# Changing a minibinder against glutathione transferase

The target is a glutathione transferase, from an enzyme family known for attaching glutathione to reactive compounds. The site combines polar, glycine-containing loops with a helical surface rich in aromatic side chains.

Target sequence: MTAHGMKLIGNENSACTRSVLMVLKEKNTPAEFVSIDLGTGAHKSDEHLSLNPFGKVPVLIHGDLTLYESQAINRYLEAILPGTSLIPQNPQDIARMDQWLSVDSSYFTPQAYALVWQKLFLPMYGGQTDQAAVKEAEEKLNAIYAAMDRAIGEEGRFLVGDSLSLADLAFVQYTDYILKAQSESIVFNYENVRRWWYGLTQRESYKDPLSVIL

Starting minibinder, 92 residues: SEAERELLKKAGSNPEAKEIVRDMYAVIREYERTGDLDQGVKDLLEFNSKVVRRFPNNEGNLEFGHFVIAKTLKLYPELHKKFIKQMPENLQ

Folding the sequences together gives this model.
Amino acid sequence: MTAHGMKLIGNENSACTRSVLMVLKEKNTPAEFVSIDLGTGAHKSDEHLSLNPFGKVPVLIHGDLTLYESQAINRYLEAILPGTSLIPQNPQDIARMDQWLSVDSSYFTPQAYALVWQKLFLPMYGGQTDQAAVKEAEEKLNAIYAAMDRAIGEEGRFLVGDSLSLADLAFVQYTDYILKAQSESIVFNYENVRRWWYGLTQRESYKDPLSVIL
Amino acid sequence: SEAERELLKKAGSNPEAKEIVRDMYAVIREYERTGDLDQGVKDLLEFNSKVVRRFPNNEGNLEFGHFVIAKTLKLYPELHKKFIKQMPENLQ
């Protein structure tokens, strides 16, 4: 199966969409992109629900395959695309990567979204930030970044082993939003996380993920 | 209205900023005419999406569009509340 005929349905500002764009960029693989207007609720239309019954972005269409969930999409892309592997080679490191992907889906992304909504987007539209909601999200995110700091270790650059993996890429886009929301202390109080982040910001997949859009 | 006039003054001579204000108040006038909260929210969501599509990130017009929404909706609390509630569902 080739990269030809690959179409990504998403939104340029969606963290999950951008996570897929980062993988495409790491693989040097362009894709047709269909932008869905999240502002009007197009992702909740009957048409989009026929592609993803949970009404979210991104969705990948490749040949007869229609696939939703950014982590599943990224695994598929890793399996079919040439280039540097984003999956560790040994079973224990694969398990550690999968553990981080679970942490991302179960704990990190929900709390990161809650924080970013309260501190960044809600004020943008004249809403009033719920400081109790902010405090709860920041406490939970702080615990996650503390765990990441321990896993990276003193001279480490990645969450798993000594090379970039899907685990690292899963945390990049919401970390970027958390920093824009001026909650940088829950990230940068951790020296190993600071080094990890700096390394990721040097990558072209972080700097220009949209460059893969045809 | 006085609120629209103040926003037009803040737009100055920028024709795109003036269009943002006039488009926002077209939505508001229709909402005032009909009292249709659900349609008003739909129209606001479309207005916001139009601003985002026409003025890419980091432009002054995008920031002005957000300011116009925030400032205007303080005057329409029911519309504001439902618009804010709908935005998180649309951003996921």

All structures and binding outcomes here are computed by a model, not measured. Each round changes the baseline, the best design so far. Residues belong to the binder unless marked as the target's.

## Round 1: Glu46 to Tyr, Ser49 to Tyr, Glu89 to Lys

Problem: What do two tyrosines in helix 3 and a charge reversal in helix 5 do?

Solution: Predicted binding is weaker. In the baseline, Glu46 rests against target Thr40, while Ser49 and the Glu89 backbone hydrogen-bond to target Asp37 and His43, respectively. The rings may crowd the target loop, but the variant cannot be placed reliably.

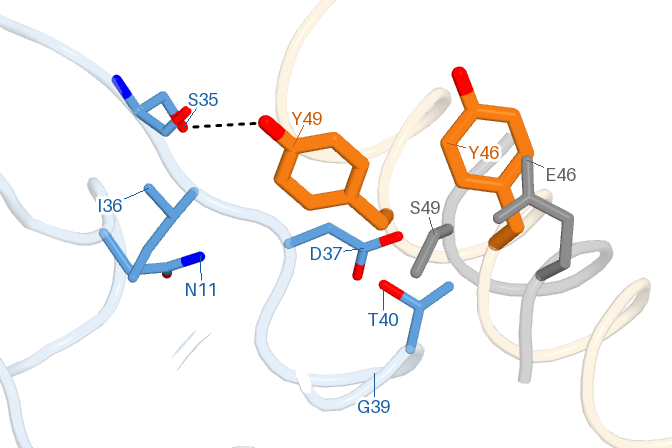
Ser49 to Tyr and Glu46 to Tyr near target Asp37 and Thr40, with old side chains gray, new ones orange and target residues blue. Here and below, any dashes link polar atoms that lie close in one sampled model; only those that persist from model to model count as bonds in the text.

## Round 2: Arg53 to Trp, Ile84 to Val, Met87 to Arg

Problem: How does this exchange of charged and nonpolar groups in helices 3 and 5 fare?

Solution: It is inferior by the score. Arg53's salt bridge to target Asp37 is removed, and the Ile84 and Met87 packing around target Tyr125 faces a smaller side chain and a charge. Either could matter; the new arrangement is uncertain.

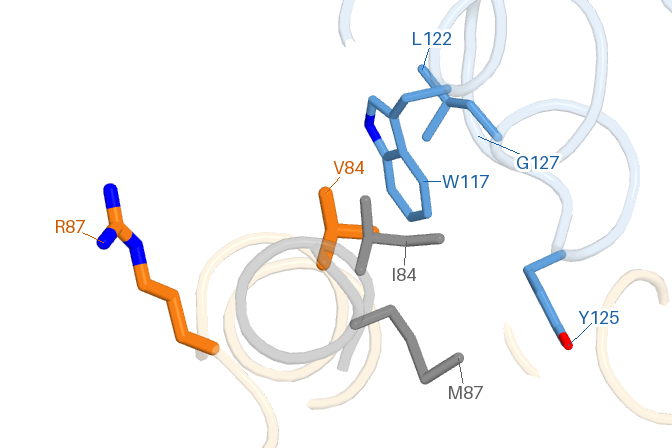
Met87 to Arg and Ile84 to Val, overlaid on the baseline pose, near target Trp117, Leu122 and Tyr125.

## Round 3: Ser49 to His, His80 to Gln

Problem: Can other polar residues serve in helices 3 and 5?

Solution: The model finds binding less likely. Originally, Ser49 hydrogen-bonds to target Asp37, and His80 to the backbone of target Tyr125. These bonds may depend on side-chain reach, though no dependable complex emerges to check.

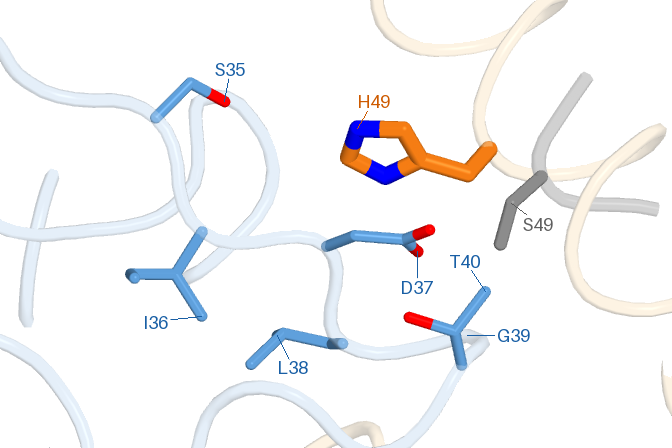
Ser49 to His beside target Asp37 and Thr40.

## Round 4: Asn57 to Ser, Ile84 to Leu

Problem: Do a smaller loop residue and a shifted branch in helix 5 matter?

Solution: Predicted binding is stronger, and both changes enter the baseline. Leu84 touches target Leu122 and Tyr125 just as isoleucine does, and position 57 has no lasting contact either way. Leucine may suit the helix better, but neither change is tested alone.

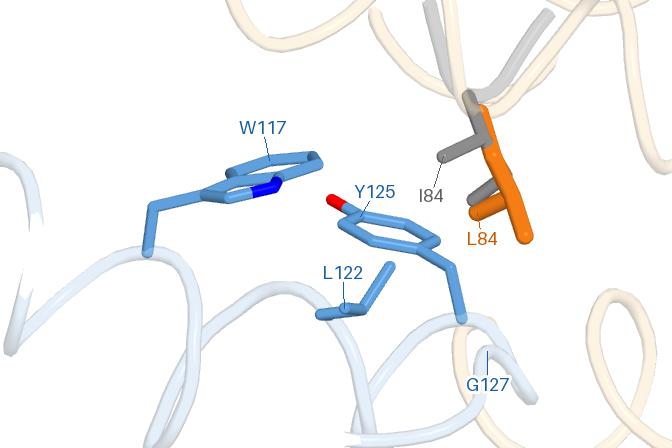
Ile84 to Leu near target Leu122 and Tyr125.

## Round 5: His66 to Asn, Ala70 to Arg

Problem: What follows from shortening one helix 4 side chain and lengthening another?

Solution: The score is about level, so the baseline stays. Asn66 keeps histidine's contact with target Met124 but loses its packing and hydrogen bond with target Tyr125. Arg70 retains alanine's contact with that tyrosine, reaches target Met124 and Gly126, and bonds to the methionine's backbone. Gains and losses may cancel.

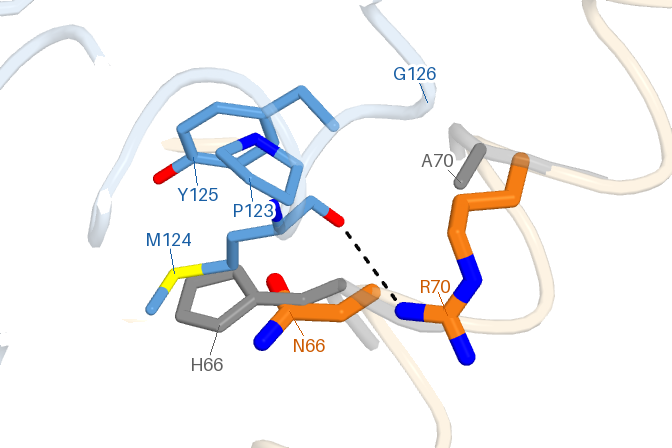
Ala70 to Arg and His66 to Asn by target Met124, Tyr125 and Gly126.

## Round 6: Lys9 to Ala, His66 to Phe

Problem: How do nonpolar replacements in helices 1 and 4 compare?

Solution: The variant is superior by the score, and both changes are kept. Phe66 lies against target Met124 and Tyr125 without histidine's hydrogen bond, suggesting that a nonpolar ring suits this patch. Position 9 makes no stable contact but could contribute indirectly.

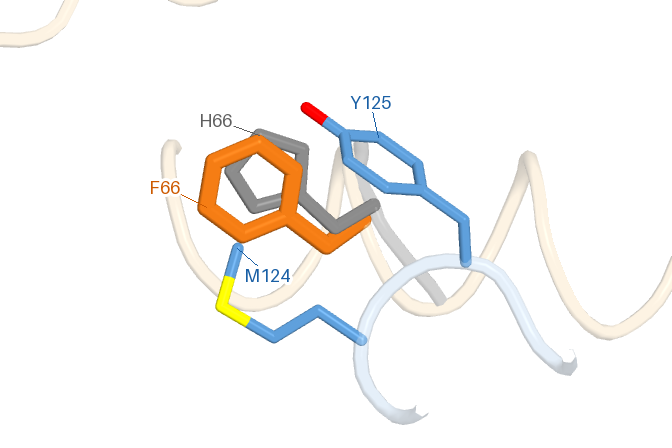
His66 to Phe beside target Met124 and Tyr125.

## Round 7: Phe66 to Met, Met87 to Phe, Asn90 to Glu

Problem: What if helices 4 and 5 trade residues, and helix 5 gains an acid?

Solution: Predicted binding is far weaker. Positions 66 and 87 keep their partners. Asn90's hydrogen bonds with target Gly39 and His43 disappear, and Glu90 only grazes that region. This is a plausible cause, though the trade may also cost.

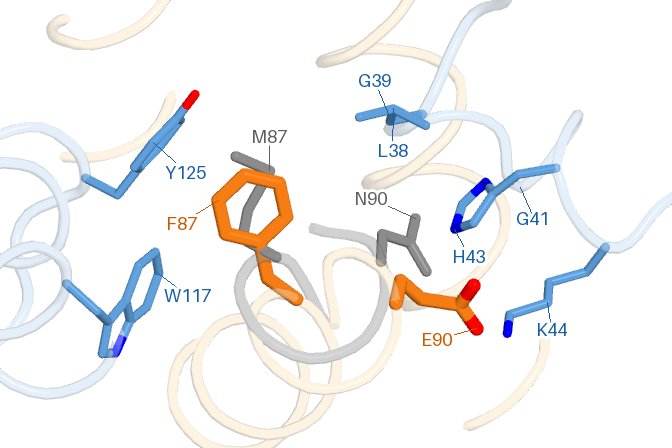
Asn90 to Glu and Met87 to Phe near target Gly39, His43, Trp117 and Tyr125.

## Round 8: Asn48 to Trp, Ser49 to Tyr

Problem: What do neighboring aromatic rings do in helix 3?

Solution: By the model, binding is much less likely. The small originals hydrogen-bond to target Tyr125 and Asp37, respectively. Large rings may not fit here, although the prediction settles on no trustworthy placement.

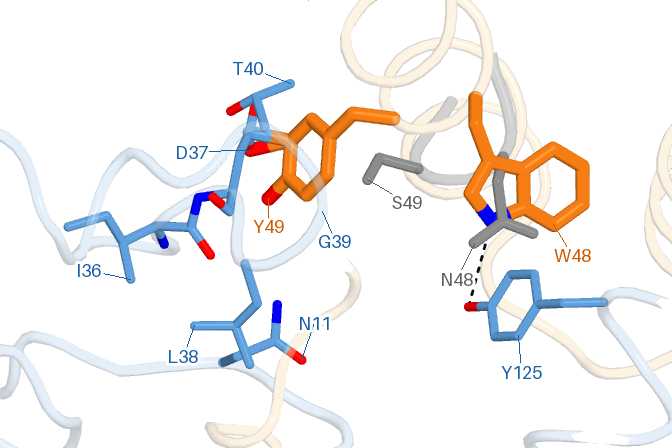
Ser49 to Tyr and Asn48 to Trp near target Asp37 and Tyr125.

## Round 9: Asn90 to Asp

Problem: Does turning this helix 5 amide into an acid matter?

Solution: The change weakens predicted binding. Asp90 touches target Leu38 and His43 but loses both of asparagine's hydrogen bonds. Like glutamate in round 7, it lacks the side-chain donor that the backbone of target Gly39 probably needs.

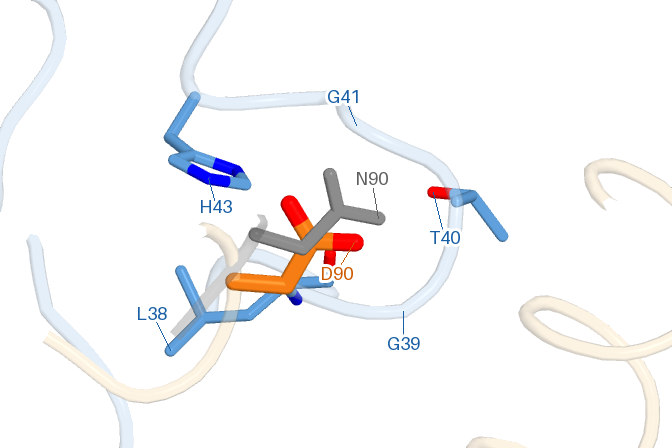
Asn90 to Asp by target Leu38, Gly39 and His43.

## Round 10: Ser49 to Lys, Phe66 to Arg, Ala70 to Val

Problem: How do two positive charges and a branched residue fare in helices 3 and 4?

Solution: The design is far inferior by the score. Lysine might seem to complement target Asp37, but may be too long to replace serine. Arginine and valine bring charge and bulk to the packing around target Tyr125. Without a reliable complex, these remain inferences.

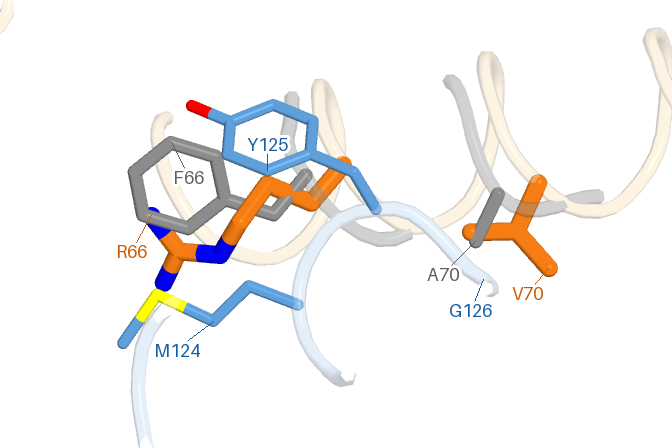
Phe66 to Arg and Ala70 to Val near target Met124 and Tyr125.

## Round 11: Ile69 to Tyr, Leu91 to Trp

Problem: What happens when rings replace aliphatic side chains in helices 4 and 5?

Solution: Binding becomes less likely in the model. Position 69 still meets target Tyr125, but Ala70 no longer does. Position 91 leaves target Tyr113 for target Asn11, Asn13 and Leu38. The extra bulk seems to displace existing packing.

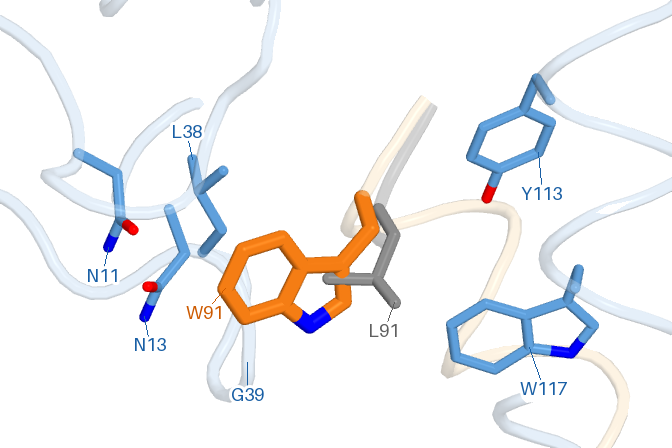
Leu91 to Trp among target Asn11, Asn13, Leu38 and Tyr113.

## Round 12: Pro88 to Gln

Problem: What does replacing a proline in helix 5 do?

Solution: Predicted binding is far stronger, giving a new baseline. Both residues touch target Trp117 and hydrogen-bond through their backbone to target Tyr113. Now the Gln92 backbone also bonds to that tyrosine. Removing proline's constraint may let the binder's end settle more favorably.

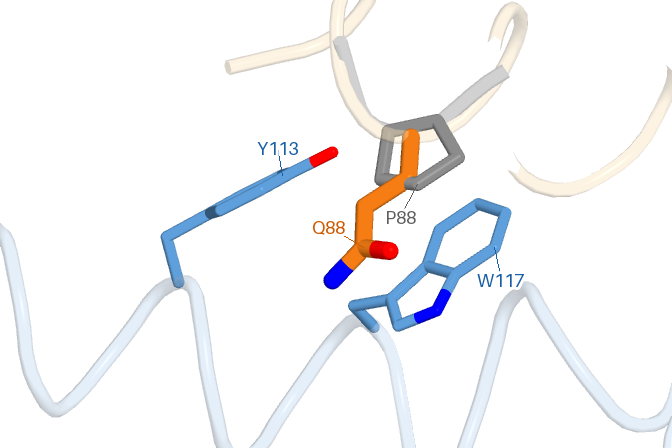
Pro88 to Gln beside target Tyr113 and Trp117.

## Round 13: Leu44 to Val, Pro56 to Ala, Met87 to Leu

Problem: How do nonpolar swaps in helix 3, a loop and helix 5 add up?

Solution: The result is superior by the score, and all three carry forward. Leu87 keeps methionine's partners, target Trp117 and Tyr125, while positions 44 and 56 have no persistent contacts. Asn90 gains packing against target Gly39, and Leu91 against target Leu38. The fit may be closer, but no single change can be credited.

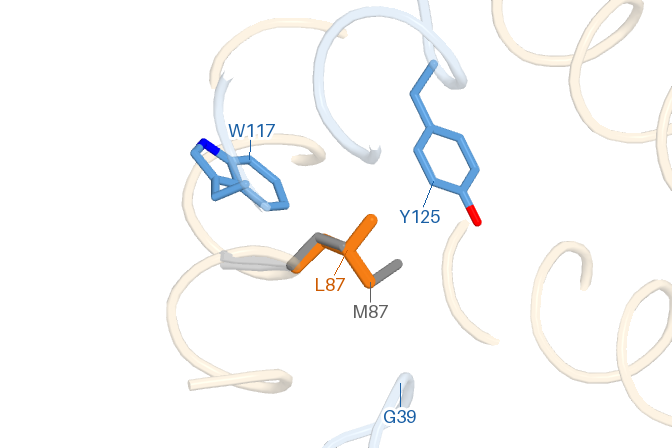
Met87 to Leu near target Trp117 and Tyr125.

## Round 14: Leu87 to Val, Leu91 to Ser

Problem: What comes of shrinking two leucines in helix 5?

Solution: Weaker binding is predicted. Val87 keeps the same partners, but Ser91 trades packing against target Leu38 and Tyr113 for a hydrogen bond to the latter. Glu46, Asn90 and Gln92 also lose contacts, which new packing by Leu84 and Asn90 apparently cannot offset.

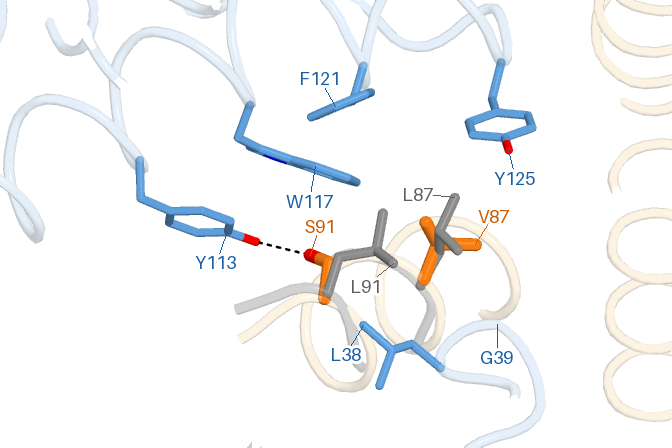
Leu87 to Val and Leu91 to Ser near target Leu38, Tyr113 and Trp117.

## Round 15: Arg53 to Tyr, Gln92 to Ser

Problem: What if helix 3 loses a charge and the terminal side chain shortens?

Solution: Predicted binding is essentially unchanged, and the baseline stands. The salt bridge to target Asp37 vanishes, with no lasting replacement. Ser92 preserves the bonds to target Lys56 and Tyr113, which use its backbone. The bridge may be dispensable, unless serine compensates.

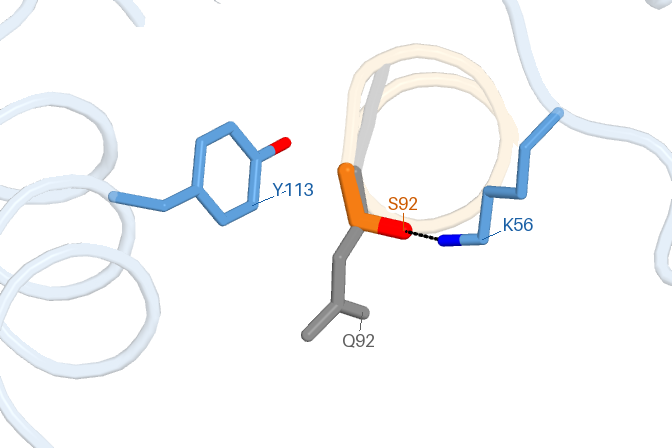
Gln92 to Ser beside target Lys56 and Tyr113.

## Round 16: Thr34 to Ser, Glu59 to Lys

Problem: Do a lost methyl group in helix 2 and a reversed charge in helix 4 register?

Solution: The model finds binding about equally likely, so neither is kept. Neither position steadily touches the target, before or after. Leu84 gains contact with target Trp117, without evident benefit.

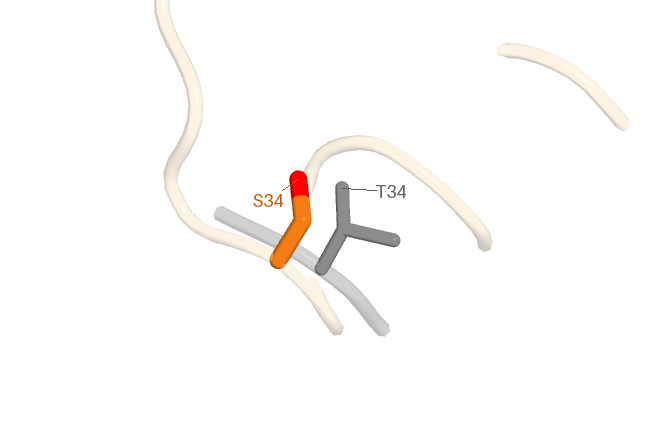
Thr34 to Ser, with no target residue near enough to draw.

## What this target wants from a binder

The best design comes from round 13 and is far superior to the start by the score: SEAERELLAKAGSNPEAKEIVRDMYAVIREYERTGDLDQGVKDVLEFNSKVVRRFASNEGNLEFGFFVIAKTLKLYPELHKKFLKQLQENLQ

It carries Lys9 to Ala, Leu44 to Val, Pro56 to Ala, Asn57 to Ser, His66 to Phe, Ile84 to Leu, Met87 to Leu and Pro88 to Gln.

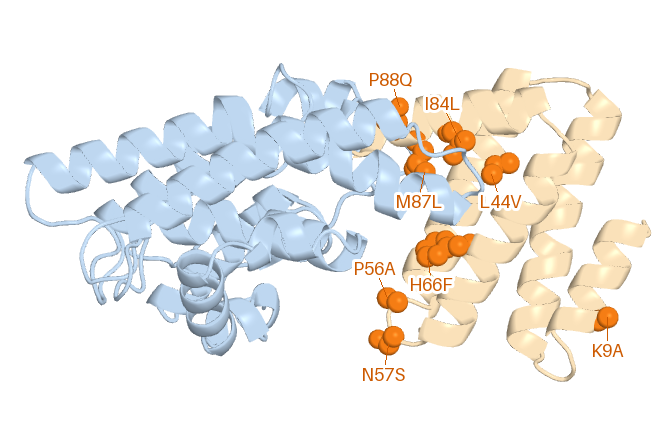
The final complex, with the target pale blue, the binder pale orange and changed side chains as orange spheres.

The predictions favor surrounding target Tyr125 with nonpolar Phe66, Ile69, Ala70, Phe83 and Leu87, plus hydrogen bonds from Asn48 and His80. Leucines at 84, 87 and 91 extend the packing to target Leu122, Trp117, Leu38 and Tyr113. Beside target Asp37 and Gly39, the model prefers small, polar Ser49 and the amide of Asn90.

The clearest evidence, from single changes, favors glutamine over proline at 88 and asparagine over aspartate at 90. Combined changes argue more tentatively against bulk at 48 and 49, arginine at 66 or 87, and much larger or smaller residues at 91.